Researcher: The target is a probable nicotinate-nucleotide adenylyltransferase from Eubacteriales.

Target sequence: MGKERRKKVGILGGTFDPIHTGHLILAEEACEAFSLDYVLIMPNGNPPHKAGQVHASMAQRTRMAELAVADNPHLRVSDFEKTPQDYHYTYETLEFLAEQNPDTEYYFILGADSLMLFHTWKEPQRICDQCAILAAVRDGMRPLELESWIEALTKKYGARIYPLSTTNIDISSNMIREKVQSRRSIRYYVPAPVEAYIYAEGLYLPGRES

Starting minibinder: MDFDIIEAIIKALLEVLEKLIREARDNGDKELYKAAKELYAEVILALMDVHERKQERQRRRRGWR

Modelled complex:
Amino acid sequence: MGKERRKKVGILGGTFDPIHTGHLILAEEACEAFSLDYVLIMPNGNPPHKAGQVHASMAQRTRMAELAVADNPHLRVSDFEKTPQDYHYTYETLEFLAEQNPDTEYYFILGADSLMLFHTWKEPQRICDQCAILAAVRDGMRPLELESWIEALTKKYGARIYPLSTTNIDISSNMIREKVQSRRSIRYYVPAPVEAYIYAEGLYLPGRES
Amino acid sequence: MDFDIIEAIIKALLEVLEKLIREARDNGDKELYKAAKELYAEVILALMDVHERKQERQRRRRGWR
């Protein structure tokens, strides 16, 4: 009996404070462009050096991600009850996932600007050992820079890095938090259920940041 | 050794090489273009090494603070 096709799963990590339309489009485009079975939305735990910079709790950020992807079978939110909460670094999470799902091919999605800092992450070689990398092209990085950084990282780590052409969506979580703080509309910057949740929880309002 | 100065020099070199690469491309000089791109990638590797050495220096200094 021949081998069955391995599952292909994208991973989009981030703080997601909050998740927004730009994140969703990126994940959907990655799923489509690389024929992924789905993309796993993976809110970060709180690394020690970022705890004071996160406004919504882990539970709230996870809930917003769940609301955002509820009607899309291409996107799923990570089940944190099955992922050890002691892991603080990407390589630890990837090694856990690979151990639990040895027949799954993982594709880690990151912005091309993050690629220029990838070598400063904890244990980059161990990350590259567990997954391919999808480098999302954004404004500010020219094709020459991207090609050269891919070549360098391939030489240094044996990395498998593939460019991902994406729709340029100029939305950030900081922009959304600032709009709420200034009592300006965030309509269409997040899905409607996420917008409703932000207001119901009182997130990002002046004097109510977590 | 002052790795901050070394890093600044390397970044300035990357800027010069990027300009050379663009000029070689625009002039159709395929040999210069290819050579300059290869050098650019090697200089990126050197930048990565400098970043790693700075991280190691910072770990040692934290033990004294």

Modeller: All structures here are computed, and every outcome is inferred from those models rather than measured.

Researcher: The first round gives the binder I21->L, I44->V, L45->K and L47->V. What happens?

Modeller: Predicted affinity is about unchanged, so the starting design remains the incumbent. On the binder's second helix, I44 rests against target S148, W149 and A152, while the shorter valine keeps only W149. K45 loses leucine's contacts, and L21 and V47 merely graze the target. Binder Y40 gains a hydrogen bond to target W149, which may help compensate.

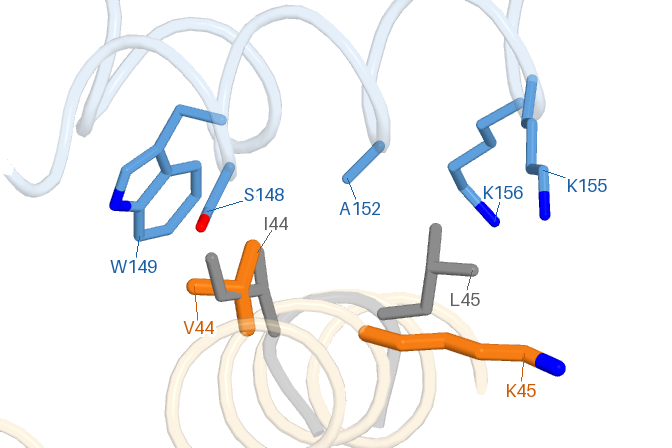
I44->V and L45->K beside target S148, W149, A152, K155 and K156, with old side chains gray, new ones orange and target residues blue. Here and below, any dashes link polar atoms that lie close in one sampled model; some don't hold up in repeat predictions, and the text doesn't count them.

Researcher: What about I44->A, M48->F and H51->F?

Modeller: The variant is predicted to bind worse, and has no reliable pose. In the incumbent, M48 nestles among target H119, W149, A152, L153 and K156, and H51 hydrogen-bonds to H119. A rigid ring may fit poorly in methionine's place, and phenylalanine cannot make histidine's bond.

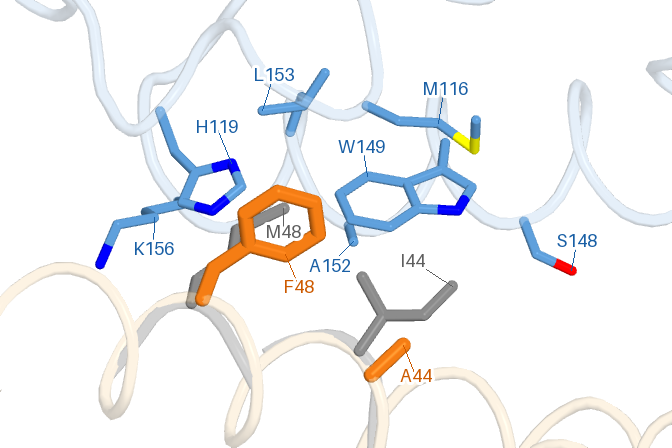
M48->F and I44->A near target H119, W149 and A152, with the variant laid onto the earlier pose.

Researcher: And K37->Y, I44->N, L45->K and M48->I?

Modeller: The modelled interface deteriorates sharply, leaving the binder's placement uncertain. K37's salt bridge to target E147 is given up, and three nonpolar side chains facing the target helix change together. Polar asparagine and branched isoleucine may suit that surface poorly, but neither is isolated.

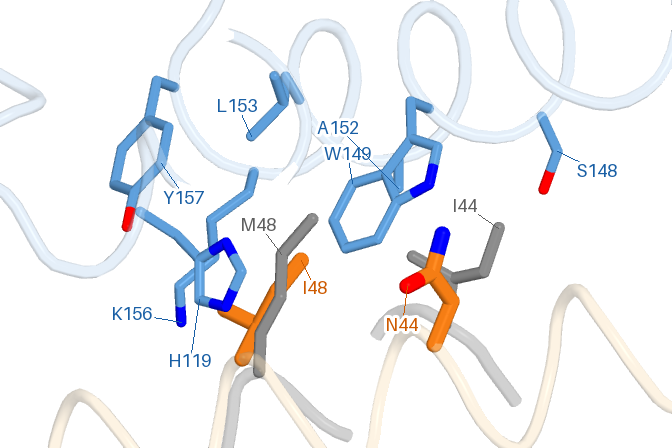
M48->I and I44->N by target H119, W149, A152 and L153.

Researcher: Next come E18->A, Y40->W and E52->T.

Modeller: That combination underperforms in silico, again without a dependable pose. It removes the glutamates that pair with target R142 and K156, and enlarges the ring lying on target S148. Any of these could contribute.

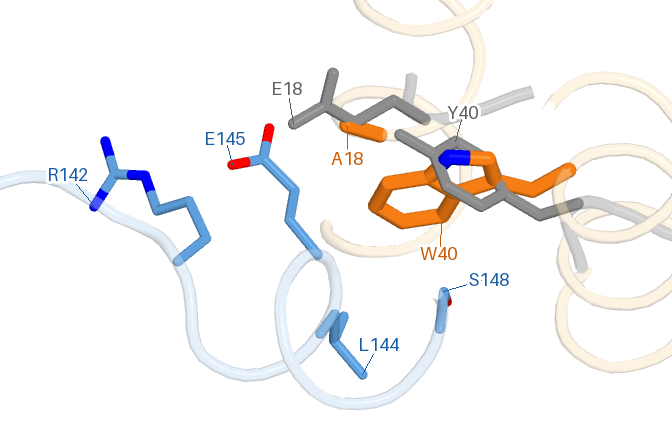
Y40->W and E18->A with target R142, L144, E145 and S148.

Researcher: How do E23->R, M48->A and H51->F fare?

Modeller: Predicted affinity is far lower, and no convincing pose emerges. Binder E23 has no lasting target contact, so I suspect the other two. Alanine cannot fill methionine's space, and the hydrogen bond to target H119 is again forfeited.

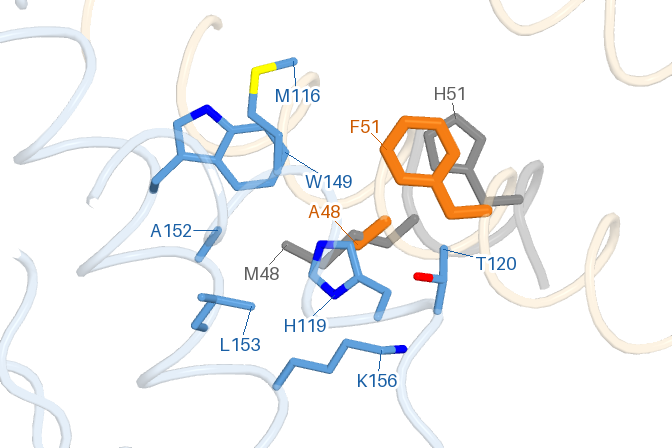
M48->A and H51->F near target H119, T120, W149 and L153.

Researcher: What does E18->K do alone?

Modeller: It is predicted to bind far better and becomes the incumbent. On the binder's first helix, E18 pairs with target R142 but also sits near the negative E145. Lysine forms a salt bridge with E145, probably turning repulsion into attraction. Binder R22 also settles against target L144, and Y40 against E145.

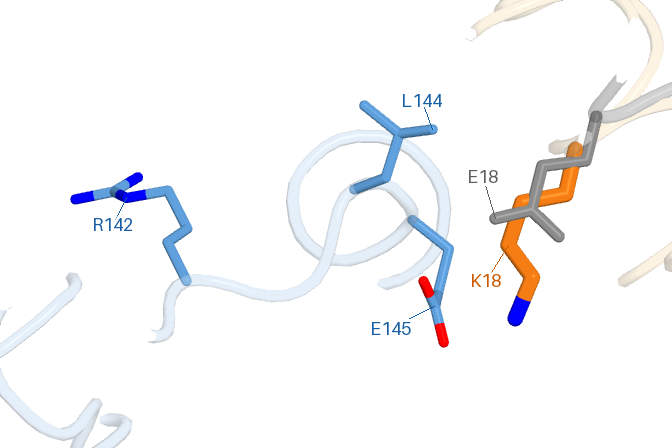
E18->K beside target R142, L144 and E145.

Researcher: With K18 in place, what about A41->E, I44->V, L45->S and L47->Q?

Modeller: The modelled interface deteriorates. E41 brings a negative charge up to target E151, a likely repulsion, and S45 only brushes target A152, where leucine packs. The binder also loses E42's salt bridge to K155 and H51's hydrogen bond to H119.

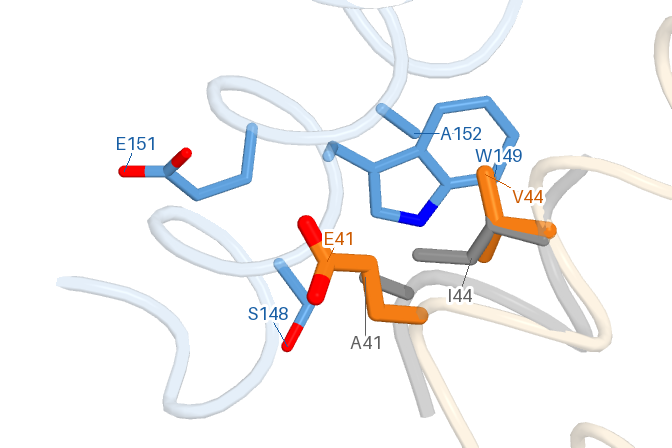
A41->E and I44->V against target S148, W149, E151 and A152.

Researcher: And Q55->R by itself?

Modeller: Predicted affinity hardly moves, and the incumbent stays. Glutamine only skims target T120, and arginine skims T120 and H119, so this edge position seems to contribute little.

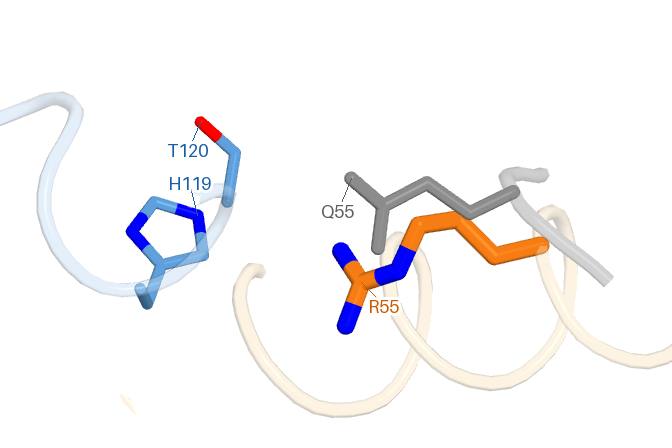
Q55->R near target H119 and T120.

Researcher: Now take K18->D, L45->Q and L47->A.

Modeller: This variant is predicted to bind far worse, and its pose shifts. D18 pairs with target R142 in place of lysine's bridge to E145, while Q45 leaves target A152. A47 still meets W149. The result fits a preference for positive charge at binder position 18, though the other substitutions may share the cost.

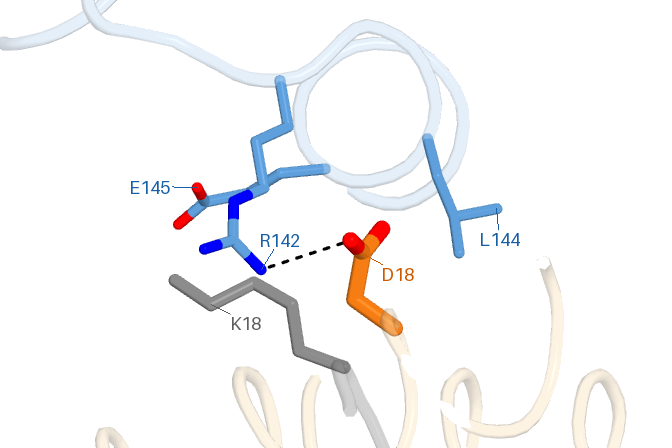
K18->D with target R142, L144 and E145.

Researcher: What comes of A41->V, R60->S and R65->H?

Modeller: The design outperforms the incumbent in silico and replaces it. Alanine contacts target S148 and E151, and valine extends that to A152 and K155, adding nonpolar surface without charge. Positions 60 and 65, in the binder's tail, make no stable contact before or after. Valine is therefore the likeliest cause, although it is not isolated.

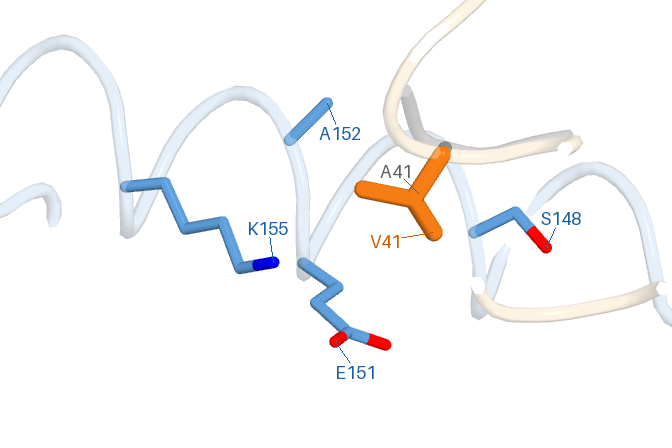
A41->V against target S148, E151, A152 and K155.

Researcher: From there, I21->M, L39->A, I44->A and R59->G?

Modeller: Predicted affinity is higher, and all four carry forward. M21 keeps isoleucine's contact with target L144, while positions 39 and 59 stay off the interface. A44 retains only target W149, but the pose shifts and binder Y40 now packs against and hydrogen-bonds to that tryptophan. The smaller side chain may make room for this. Since I44->A also appears in the second round, its value may depend on its neighbours.

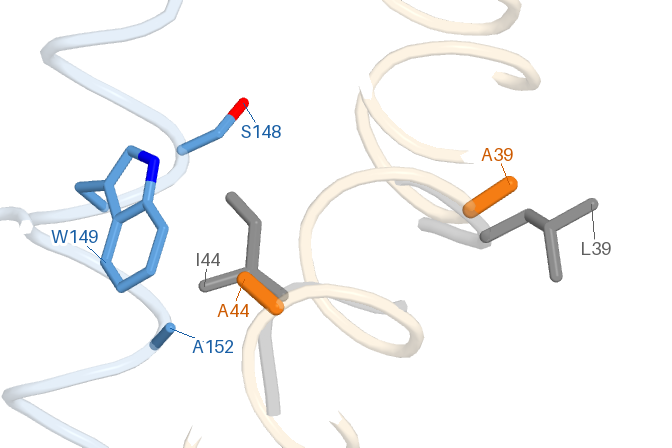
I44->A and L39->A, with target S148, W149 and A152.

Researcher: Then V41->A, E42->R and A44->G?

Modeller: These underperform in silico. A41 no longer reaches target A152, R42 abandons the salt bridge to target K155, and G44 scarcely meets W149. Binder Y40 loses its hold on W149 too. Glycine may also loosen the helix.

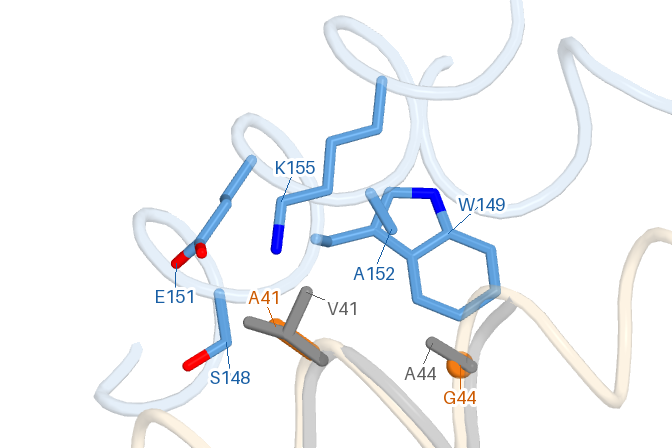
V41->A and A44->G by target S148, W149, E151, A152 and K155.

Researcher: How about K18->L, Y33->A, Y40->E and M48->Y?

Modeller: Predicted affinity is much lower, with no trustworthy pose. Y33 only grazes the target, but the others are well engaged. Leucine cannot pair with target E145, glutamate replaces the ring beside E145 and W149, and tyrosine may be too bulky for methionine's site.

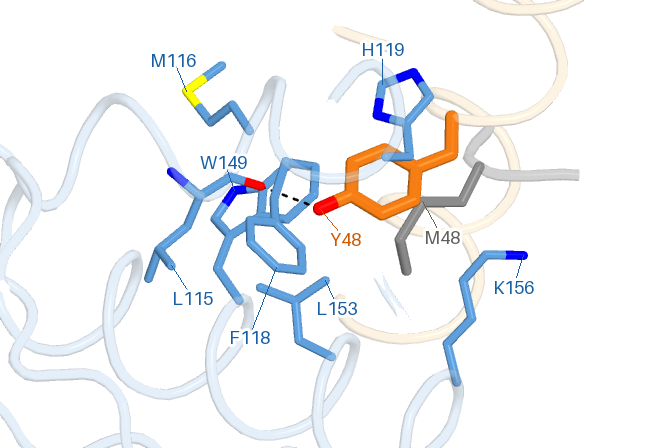
M48->Y among target H119, W149, L153 and K156.

Researcher: And K37->Y, E42->Y and M48->Q?

Modeller: The modelled interface deteriorates greatly as the binder repositions. Y37 hydrogen-bonds to target W149, and Y42 trades the K155 salt bridge for contact with A152. Polar Q48 touches only target H119 and T120, leaving methionine's nonpolar site, and binder K18 parts from E145. The new aromatic contacts apparently cannot repay those losses.

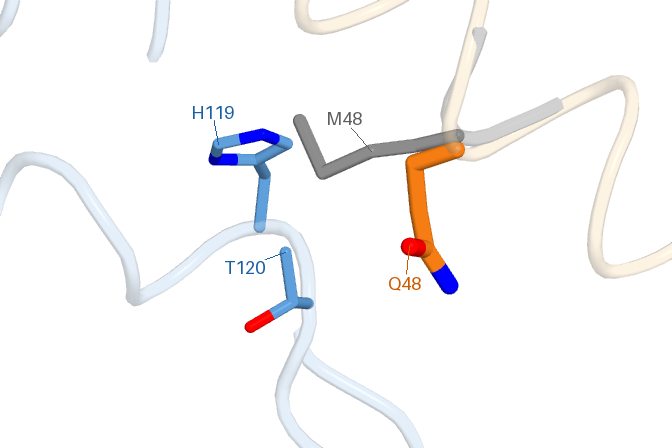
M48->Q near target H119 and T120, with the old binder laid onto the new pose.

Researcher: What about F3->W, L47->Y, H51->N and W64->D?

Modeller: They perform about level with the incumbent in silico, so it stays. N51 preserves the hydrogen bond to target H119, Y47 contacts H119 as well as W149, and W3 remains off the interface. D64 gains a backbone hydrogen bond to target Y87. The contacts don't explain why these additions bring no gain.

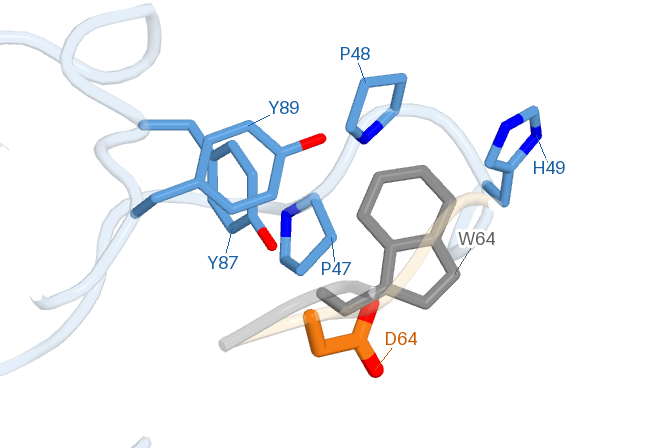
W64->D near target Y87 and Y89.

Researcher: Which design is best overall?

Modeller: The one from the eleventh round, which has a confidently modelled interface and is predicted to bind far better than the start. It carries E18->K, I21->M, L39->A, A41->V, I44->A, R59->G, R60->S and R65->H.

Final sequence: MDFDIIEAIIKALLEVLKKLMREARDNGDKELYKAAKEAYVEVALALMDVHERKQERQGSRRGWH

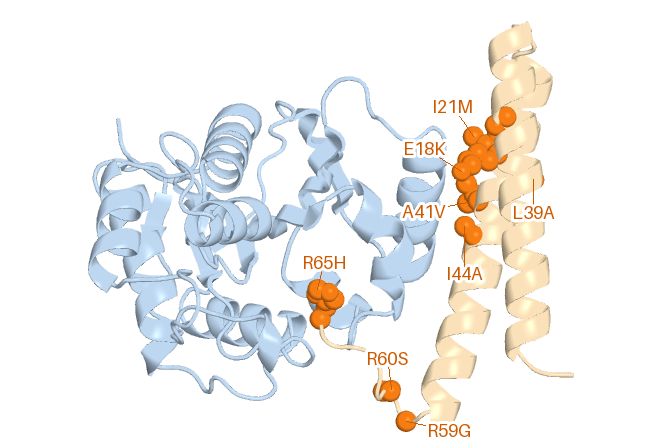
The final complex, with the target pale blue, the binder pale orange and side chains that differ from the start as orange spheres.

Researcher: So what does this target want from a binder?

Modeller: The predictions favor a positive side chain at binder position 18, facing target E145, which is the one gain traced to a single substitution. Beside it, a nonpolar residue at 21 covers target L144.

Along the second helix, they favor Y40 and a small A44 against target W149, with V41 and L45 on A152. Flexible, nonpolar M48 fills the site between target H119, W149 and L153. Every variant replacing it fares worse, though always with other substitutions. Position 51 appears to suit a hydrogen-bonding partner for H119, either histidine or asparagine, while E42 and E52 complement target K155 and K156.

The models argue against acidic residues facing target E145 or E151, and against losing M48. They also disfavor trimming positions 41 and 44 to alanine and glycine while reversing the charge at 42.